# Designing a minibinder against phosphinothricin acetyltransferase YwnH

Our target was phosphinothricin acetyltransferase YwnH, from Eubacteriaceae.

Target sequence: MTRTLETAGKRIAVRLAKEKDYQRILDILNAAILERRVTALLTPVTMESRRGWFKEHSDGVHPIYVAEKDGIVAGWMAVTAYRCGREGFKHACEISYYIAPEFRGSGIGSSLMEHVIRESRKRGLKNLMAVIFADNLGSQRLAYKYGFKIWGTFPEIVEIDGRTTDCYQMGLKL

Starting binder sequence: SETEEEQNERLRRKLYKQLDKAADKLLRLFVKLHRLEKAKRKSGGGEAARLQRQIEKVRAQIERLEAYMKKIREKLDALD

Folding the sequences together gives this model.
Amino acid sequence: MTRTLETAGKRIAVRLAKEKDYQRILDILNAAILERRVTALLTPVTMESRRGWFKEHSDGVHPIYVAEKDGIVAGWMAVTAYRCGREGFKHACEISYYIAPEFRGSGIGSSLMEHVIRESRKRGLKNLMAVIFADNLGSQRLAYKYGFKIWGTFPEIVEIDGRTTDCYQMGLKL
Amino acid sequence: SETEEEQNERLRRKLYKQLDKAADKLLRLFVKLHRLEKAKRKSGGGEAARLQRQIEKVRAQIERLEAYMKKIREKLDALD
Repeated sequence: MTRTLETAGKRIAVRLAKEKDYQRILDILNAAILERRVTALLTPVTMESRRGWFKEHSDGVHPIYVAEKDGIVAGWMAVTAYRCGREGFKHACEISYYIAPEFRGSGIGSSLMEHVIRESRKRGLKNLMAVIFADNLGSQRLAYKYGFKIWGTFPEIVEIDGRTTDCYQMGLKL
Repeated sequence: SETEEEQNERLRRKLYKQLDKAADKLLRLFVKLHRLEKAKRKSGGGEAARLQRQIEKVRAQIERLEAYMKKIREKLDALD
């Protein structure tokens, strides 16, 4: 479960999220929401508003992983059912990931991505999907690094503060 | 002298560095591609045709870089 990777981040450990991590996960997500350029969520979330989401990721099949650097949760990645309820998509999952601002550039994203790809292959998943804004250069860079390709572009579908951006449907065949 | 595991770790670090540099280049190419595609959507006639040729050139560069990066990832997989 826990793995220490030898990336630029040194001593990065990736593990399953626990309830003790939930507030930190939300703090990282809320920092991203407040950036106004990386997620279509526009209002900070609370533990109450995300309780159902955490339950959805506690089924043993759609985990949330956290990455720790020096004992601090520095980022997380969630594996979510792709279009839940449609059996034909059972071998595809969506990933979403967020790195705390103070830990960006420290190998956290790479450590999470490597772990999730490896575990997804072990599970027999065939595709990972990510929805990434055209303006979100950091998330795109990570996806390109690990072989994701743009499978679709949804023009101007996202509007934040009166500005629009294109949304990429990025995919990785496992 | 250096063990096989130490040699593999040094090679792994070198391959990751190459992959990081390639990811930076790939990001710049996709930024350029996106700009060209948006400009083409707002253009017509000869300008649109000119932009399309630039788009095709950038896409060819992207494909070559992706193929290079795929080889790096295959080498990394072989070390694991």

Every statement about binding here came from a prediction, as did every structure, and nothing was measured.

## Helix 1 against the target's D166 loop and L137–Y144 stretch

Let's begin with R41A, on helix 1 of the binder. This mutant ranked about level with the starting design. The arginine had formed a salt bridge with D166, in a loop of the target, and alanine, with only a methyl group to offer, kept no lasting contact.

But notice what happened about one helical turn away: the binder's K38 picked up a salt bridge to the same aspartate. One positive side chain may simply have covered for another, so we could not conclude that the charge pairing itself was dispensable. The starting design remained the parent sequence, meaning the best so far and the one on which the next mutant was built.

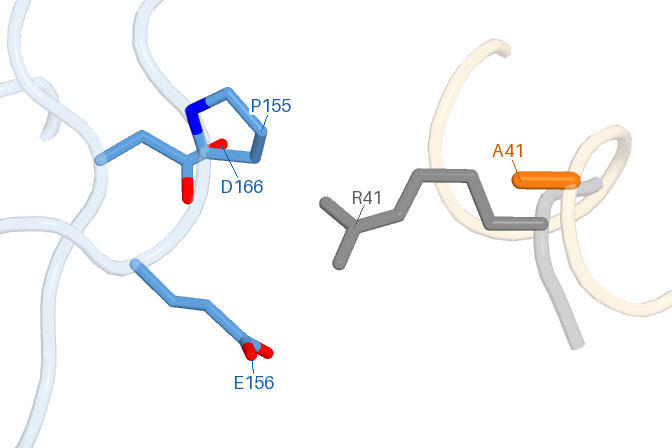
R41A beside target residues P155, E156 and D166, with the old side chain in gray, the new one in orange and the target's residues in blue. In every panel, a dashed line is a polar contact in that particular model; a bond that most other predictions lack is treated as absent in the text.

With L27M, nearer the middle of helix 1, computed binding went down. The leucine had rested against L137, Q140 and Y144, which lie along one face of a target helix. Methionine held on to L137 alone, and a new contact between the binder's D24 and the target's R141 did not make up the difference.

Both side chains are hydrophobic, so why should the swap matter? Probably because of shape: branched leucine could fill the space between successive turns of the target helix in a way that slender, flexible methionine did not. The parent sequence kept L27.

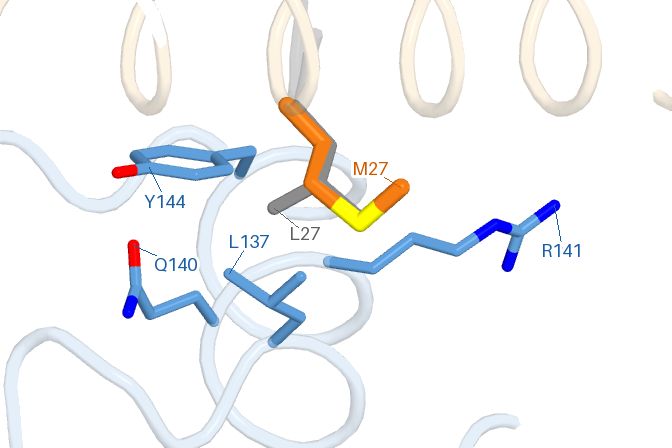
L27M with target residues L137, Q140, R141 and Y144.

## Helix 2 and the target's K145–K149 segment

Now come across to the binder's helix 2, where R73K gave weaker predicted binding. Arginine had donated a hydrogen bond to the backbone of the target's K145 while leaning on the neighboring Y146. Lysine preserved the contact with the tyrosine but lost the hydrogen bond.

Since both residues are positive, charge alone seemed insufficient. The likely difference was arginine's longer reach and its guanidinium group, which is well suited to meeting a backbone carbonyl at the end of a helix. R73 stayed.

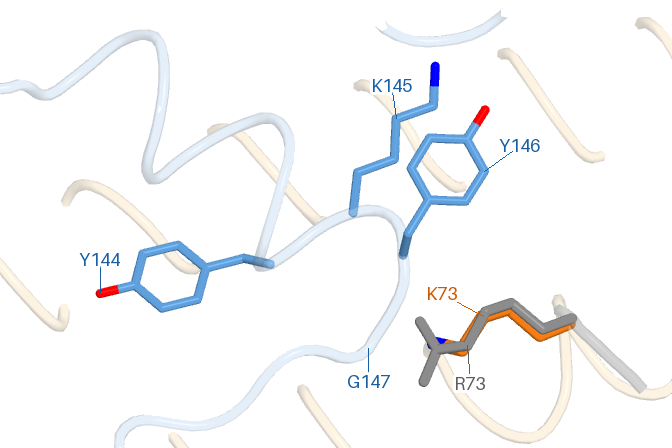
R73K alongside the target's Y144, K145, Y146 and G147.

On the same helix, E66Q ranked higher than the parent sequence. Glutamate had only grazed K149, on a target strand, and glutamine did much the same. The mutation removed a negative charge while preserving size and polarity, which is hardly an obvious gain beside a lysine, and the contacts did not explain the result. E66Q was carried forward into the new parent sequence.

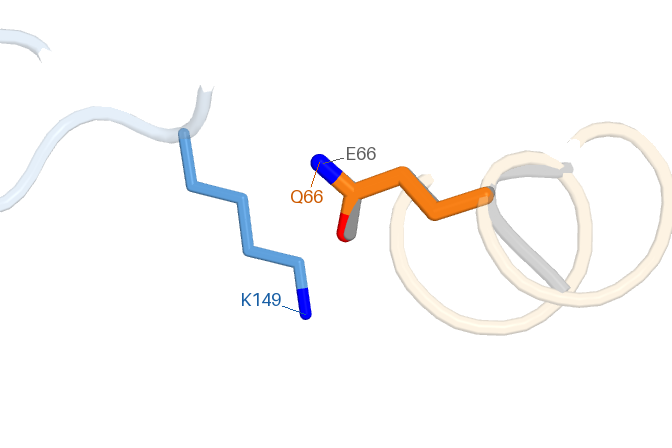
E66Q and the target's K149.

## Positions 30 and 34, facing the target's loops and strands

Back on helix 1, H34F sent computed binding sharply down. The histidine had sat against the target's A134 and hydrogen-bonded to D166, both loop residues. Phenylalanine merely brushed the target's D166 and Y168, and farther along the interface the binder's A23 lost its contact with the target's R141.

A phenyl ring has no nitrogen with which to donate a hydrogen bond to a carboxylate. That suggested this site needed histidine's polar chemistry, and that being aromatic was not enough. The mutation was dropped.

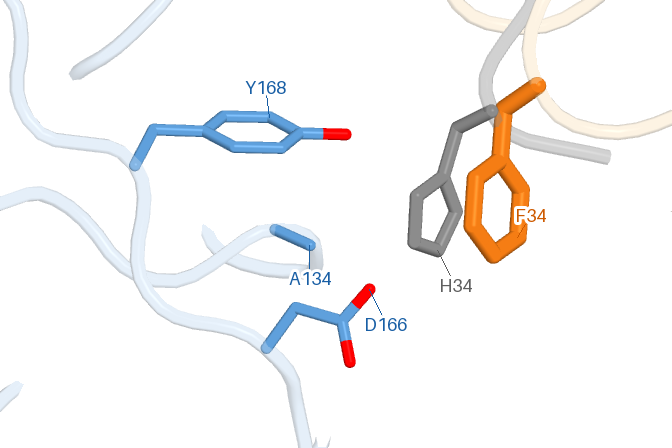
H34F among target residues A134, D166 and Y168.

What about the reverse exchange, one turn earlier? With F30H, predicted binding was stronger. Both rings lay against the target's Y144 and I150, where a helix and a strand come together, so the immediate partners did not change. Elsewhere, the binder's Q66 settled against the target's K149, while the binder's V31 came away from the target's L137.

A smaller, more polar ring may have let the two helices seat a little differently, although that was only an inference from these shifts. F30H joined E66Q in the parent sequence.

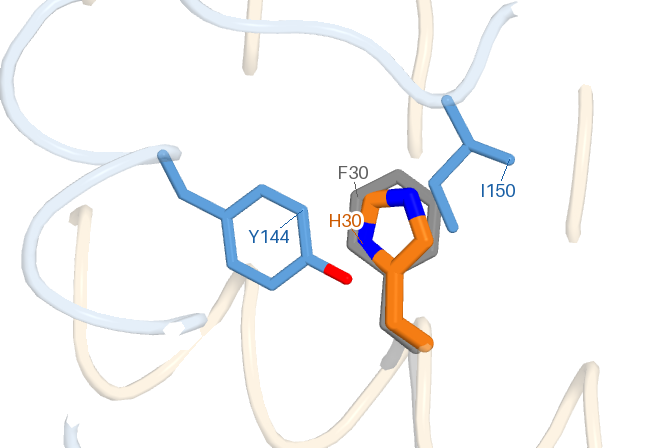
F30H with the target's Y144 and I150.

## Along both helices, and back to the D166 loop

L76I, near the end of helix 2, left computed binding essentially where it was. Neither leucine nor isoleucine made a persistent contact with the target. Moving the branch point of this hydrophobic side chain apparently mattered little to the interface, and the parent sequence kept its leucine.

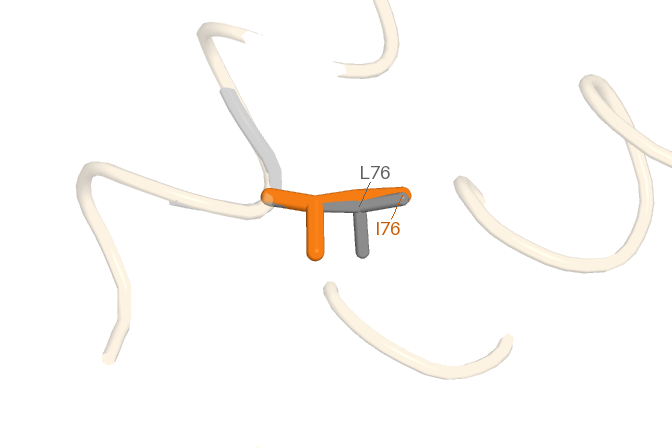
L76I on the binder, with no target residue near enough to be drawn.

At the other end of the chain, early in helix 1, the E5A mutant ranked about the same as the parent sequence. The glutamate had no steady partner on the target, and neither did the alanine. Alanine generally favors helix formation, but any such benefit did not show up here, and E5 was retained.

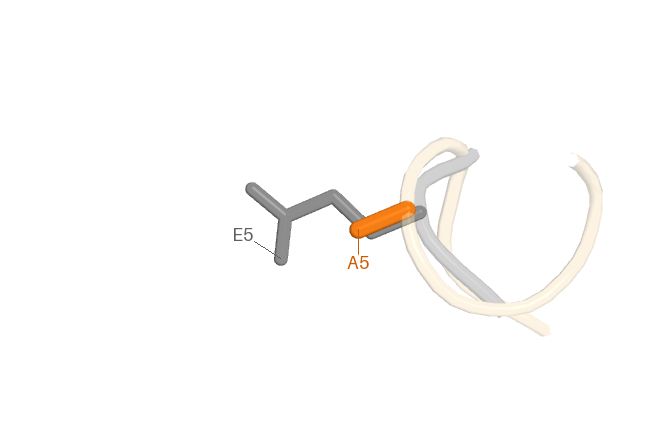
E5A on the binder, with no target residue within drawing range.

Then came H34V, on helix 1, and predicted binding was far weaker. In this parent sequence, histidine had nestled against the target's A134, D166 and Y168 and hydrogen-bonded to D166. Valine made only glancing contact with Y168.

The changes spread along the helix. The binder's R41 lost its salt bridge to D166, and its A23 and L27 both parted from the target's R141. There were gains too: the binder's D24 moved against R141, and its H30 both contacted and hydrogen-bonded to the target's Y168. They did not rescue the mutant.

Put this beside H34F. A larger aromatic residue and a smaller branched one both ranked far lower, and neither could hydrogen-bond to D166 through its side chain. That pointed to the bond, together with the fit of the imidazole ring, as an anchor for this end of the interface. H34 stayed in place.

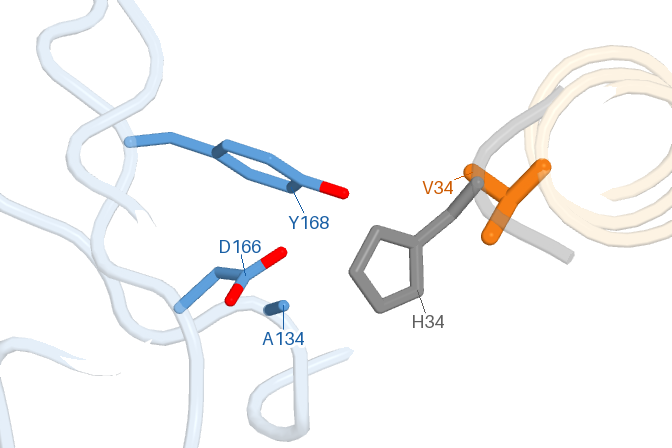
H34V with the target's A134, D166 and Y168.

## The middle of helix 1 and the target's R141 and Y144

K25R, in the middle of helix 1, made no appreciable difference to the ranking. It exchanged one positive side chain for another, and neither engaged the target in a sustained way. Remember that each step along a helix rotates a side chain by about a hundred degrees, so position 25 could miss the target even though positions 24 and 26 met it. The parent sequence was unchanged.

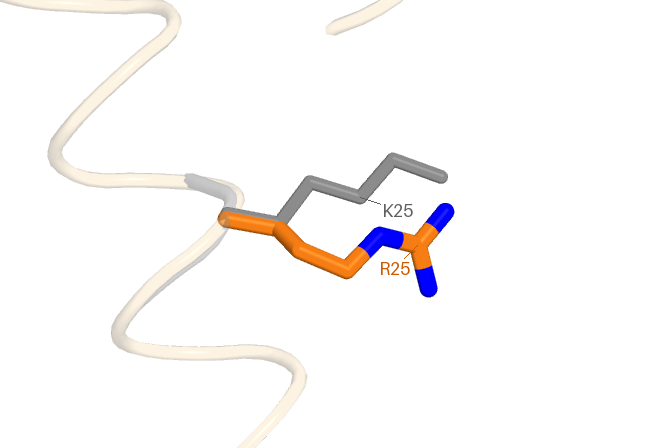
K25R on the binder, with no target residue close enough to appear.

One residue earlier, D24V ranked lower. The aspartate had formed a salt bridge with R141 on the target helix, whereas valine scarcely reached that arginine. Its neighbors on the binder were affected as well: D20 lost both its salt bridge and its backbone hydrogen bond with R141, and A23 no longer rested on it.

One reasonable reading was that D24 held the long, flexible arginine where the other residues could meet it. An uncharged valine could not do that job, and the aspartate was kept.

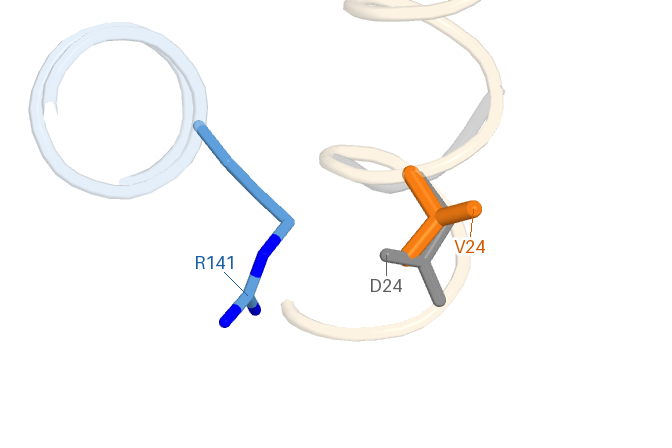
D24V next to the target's R141.

For H30W, farther along helix 1, computed binding fell steeply. Tryptophan still lay against the target's Y144 and I150, just as histidine had, and the visible loss was elsewhere, between the binder's L27 and the target's R141.

Those contacts alone hardly accounted for so large a drop, but consider the series. Histidine ranked above phenylalanine, and tryptophan far below histidine. This was consistent with a site of limited room, where a bulky double ring could touch the same partners yet disturb the seating of the helix. The parent sequence kept H30.

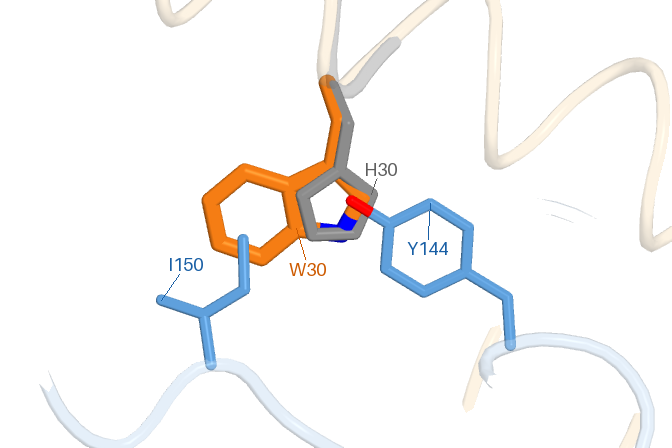
H30W beside target residues Y144 and I150.

## Positions 36 and 77, and the target's R141–K145 pair

The L36K mutant, on helix 1, ranked roughly even with the parent sequence. Chemically this was a big step, from a hydrophobic side chain to a charged one, but neither had a stable contact with the target. That probably explained why the change was tolerated. It was not carried forward.

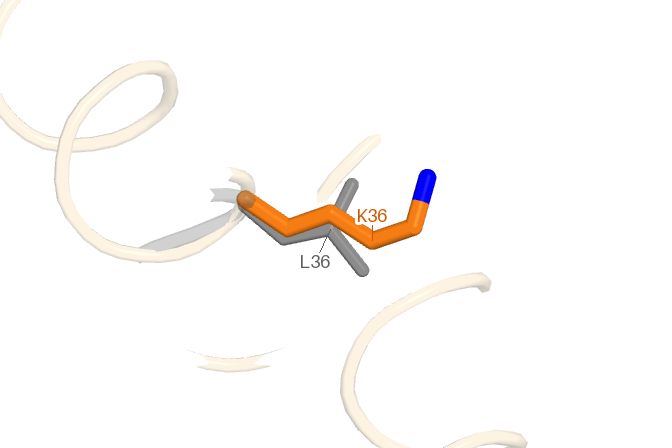
L36K on the binder, with no target residue near enough to show.

With D77A, near the end of helix 2, predicted binding held about steady. Neither the aspartate nor the alanine kept in contact with the target, so removing this negative charge broke no lasting interaction across the interface. D77 remained in the parent sequence.

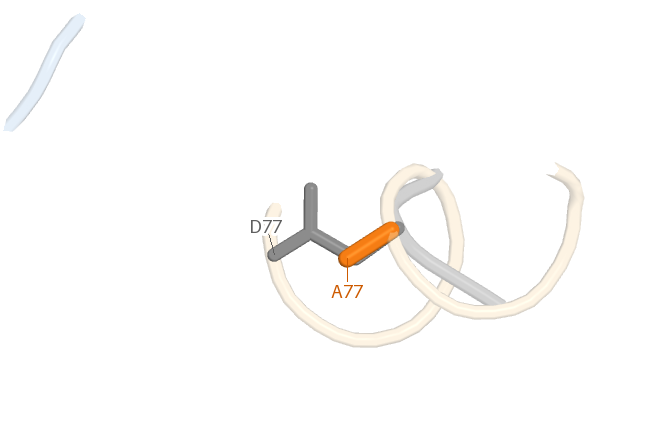
D77A on the binder, with no target residue close enough for inclusion.

Reversing a charge on helix 1 with D20K weakened predicted binding. The aspartate had made salt bridges to the target's R141 and K145, along with a backbone hydrogen bond to R141. Lysine maintained none of these, and the binder's A23 also lost touch with R141.

The likely reason was electrostatic: a positive side chain now stood opposite a positive patch. Together with D24V, this argued for acidic residues along this part of the binder, and D20 was retained.

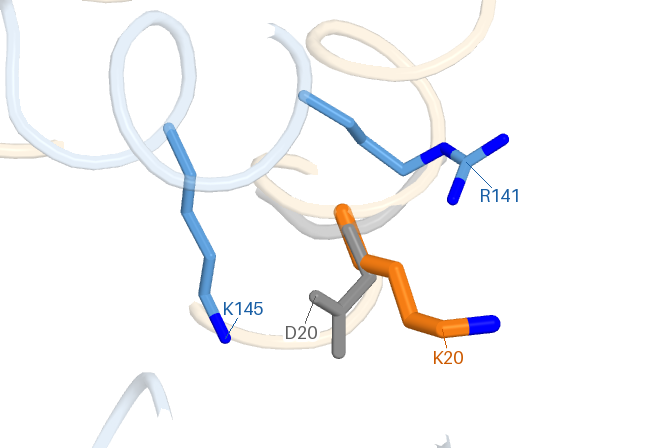
D20K with the target's R141 and K145.

## The interface as a whole

So where did we end up? The best design was F30H/E66Q, which ranked far higher than the starting design and had a confidently predicted interface.

Final binder sequence: SETEEEQNERLRRKLYKQLDKAADKLLRLHVKLHRLEKAKRKSGGGEAARLQRQIEKVRAQIERLQAYMKKIREKLDALD

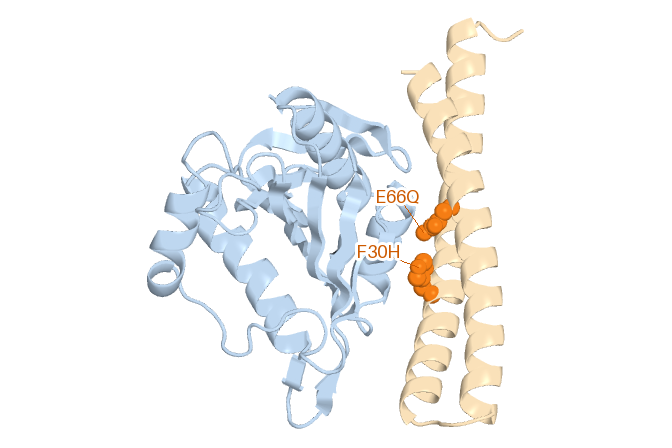
The whole final complex, with the target in pale blue, the binder in pale orange and the side chains changed by F30H/E66Q as orange spheres.

What, then, did this target want from a binder? Along helix 1, the predictions favored acidic side chains at positions 20 and 24, facing the target's basic R141–K145 patch, followed by a branched leucine at 27 against the target's L137, Q140, R141 and Y144. They favored a compact histidine at 30, beside the target's Y144 and I150, and a hydrogen-bonding histidine at 34 for its D166. On helix 2, they preferred glutamine to glutamate at 66, and an arginine at 73 that could reach the backbone of the target's K145.

The binder's Y16, L19, A23, L26 and M69 also made contact, but were never varied. Its R41 could be replaced with little effect, perhaps because K38 stood nearby, and the substitutions tried at 5, 25, 36, 76 and 77 made little difference.

Above all, the predictions argued against phenylalanine or valine at 34 and tryptophan at 30. They also disfavored giving up the acid at 20 or 24, and even the conservative-looking L27M and R73K, where keeping the general character of a side chain did not preserve its contacts.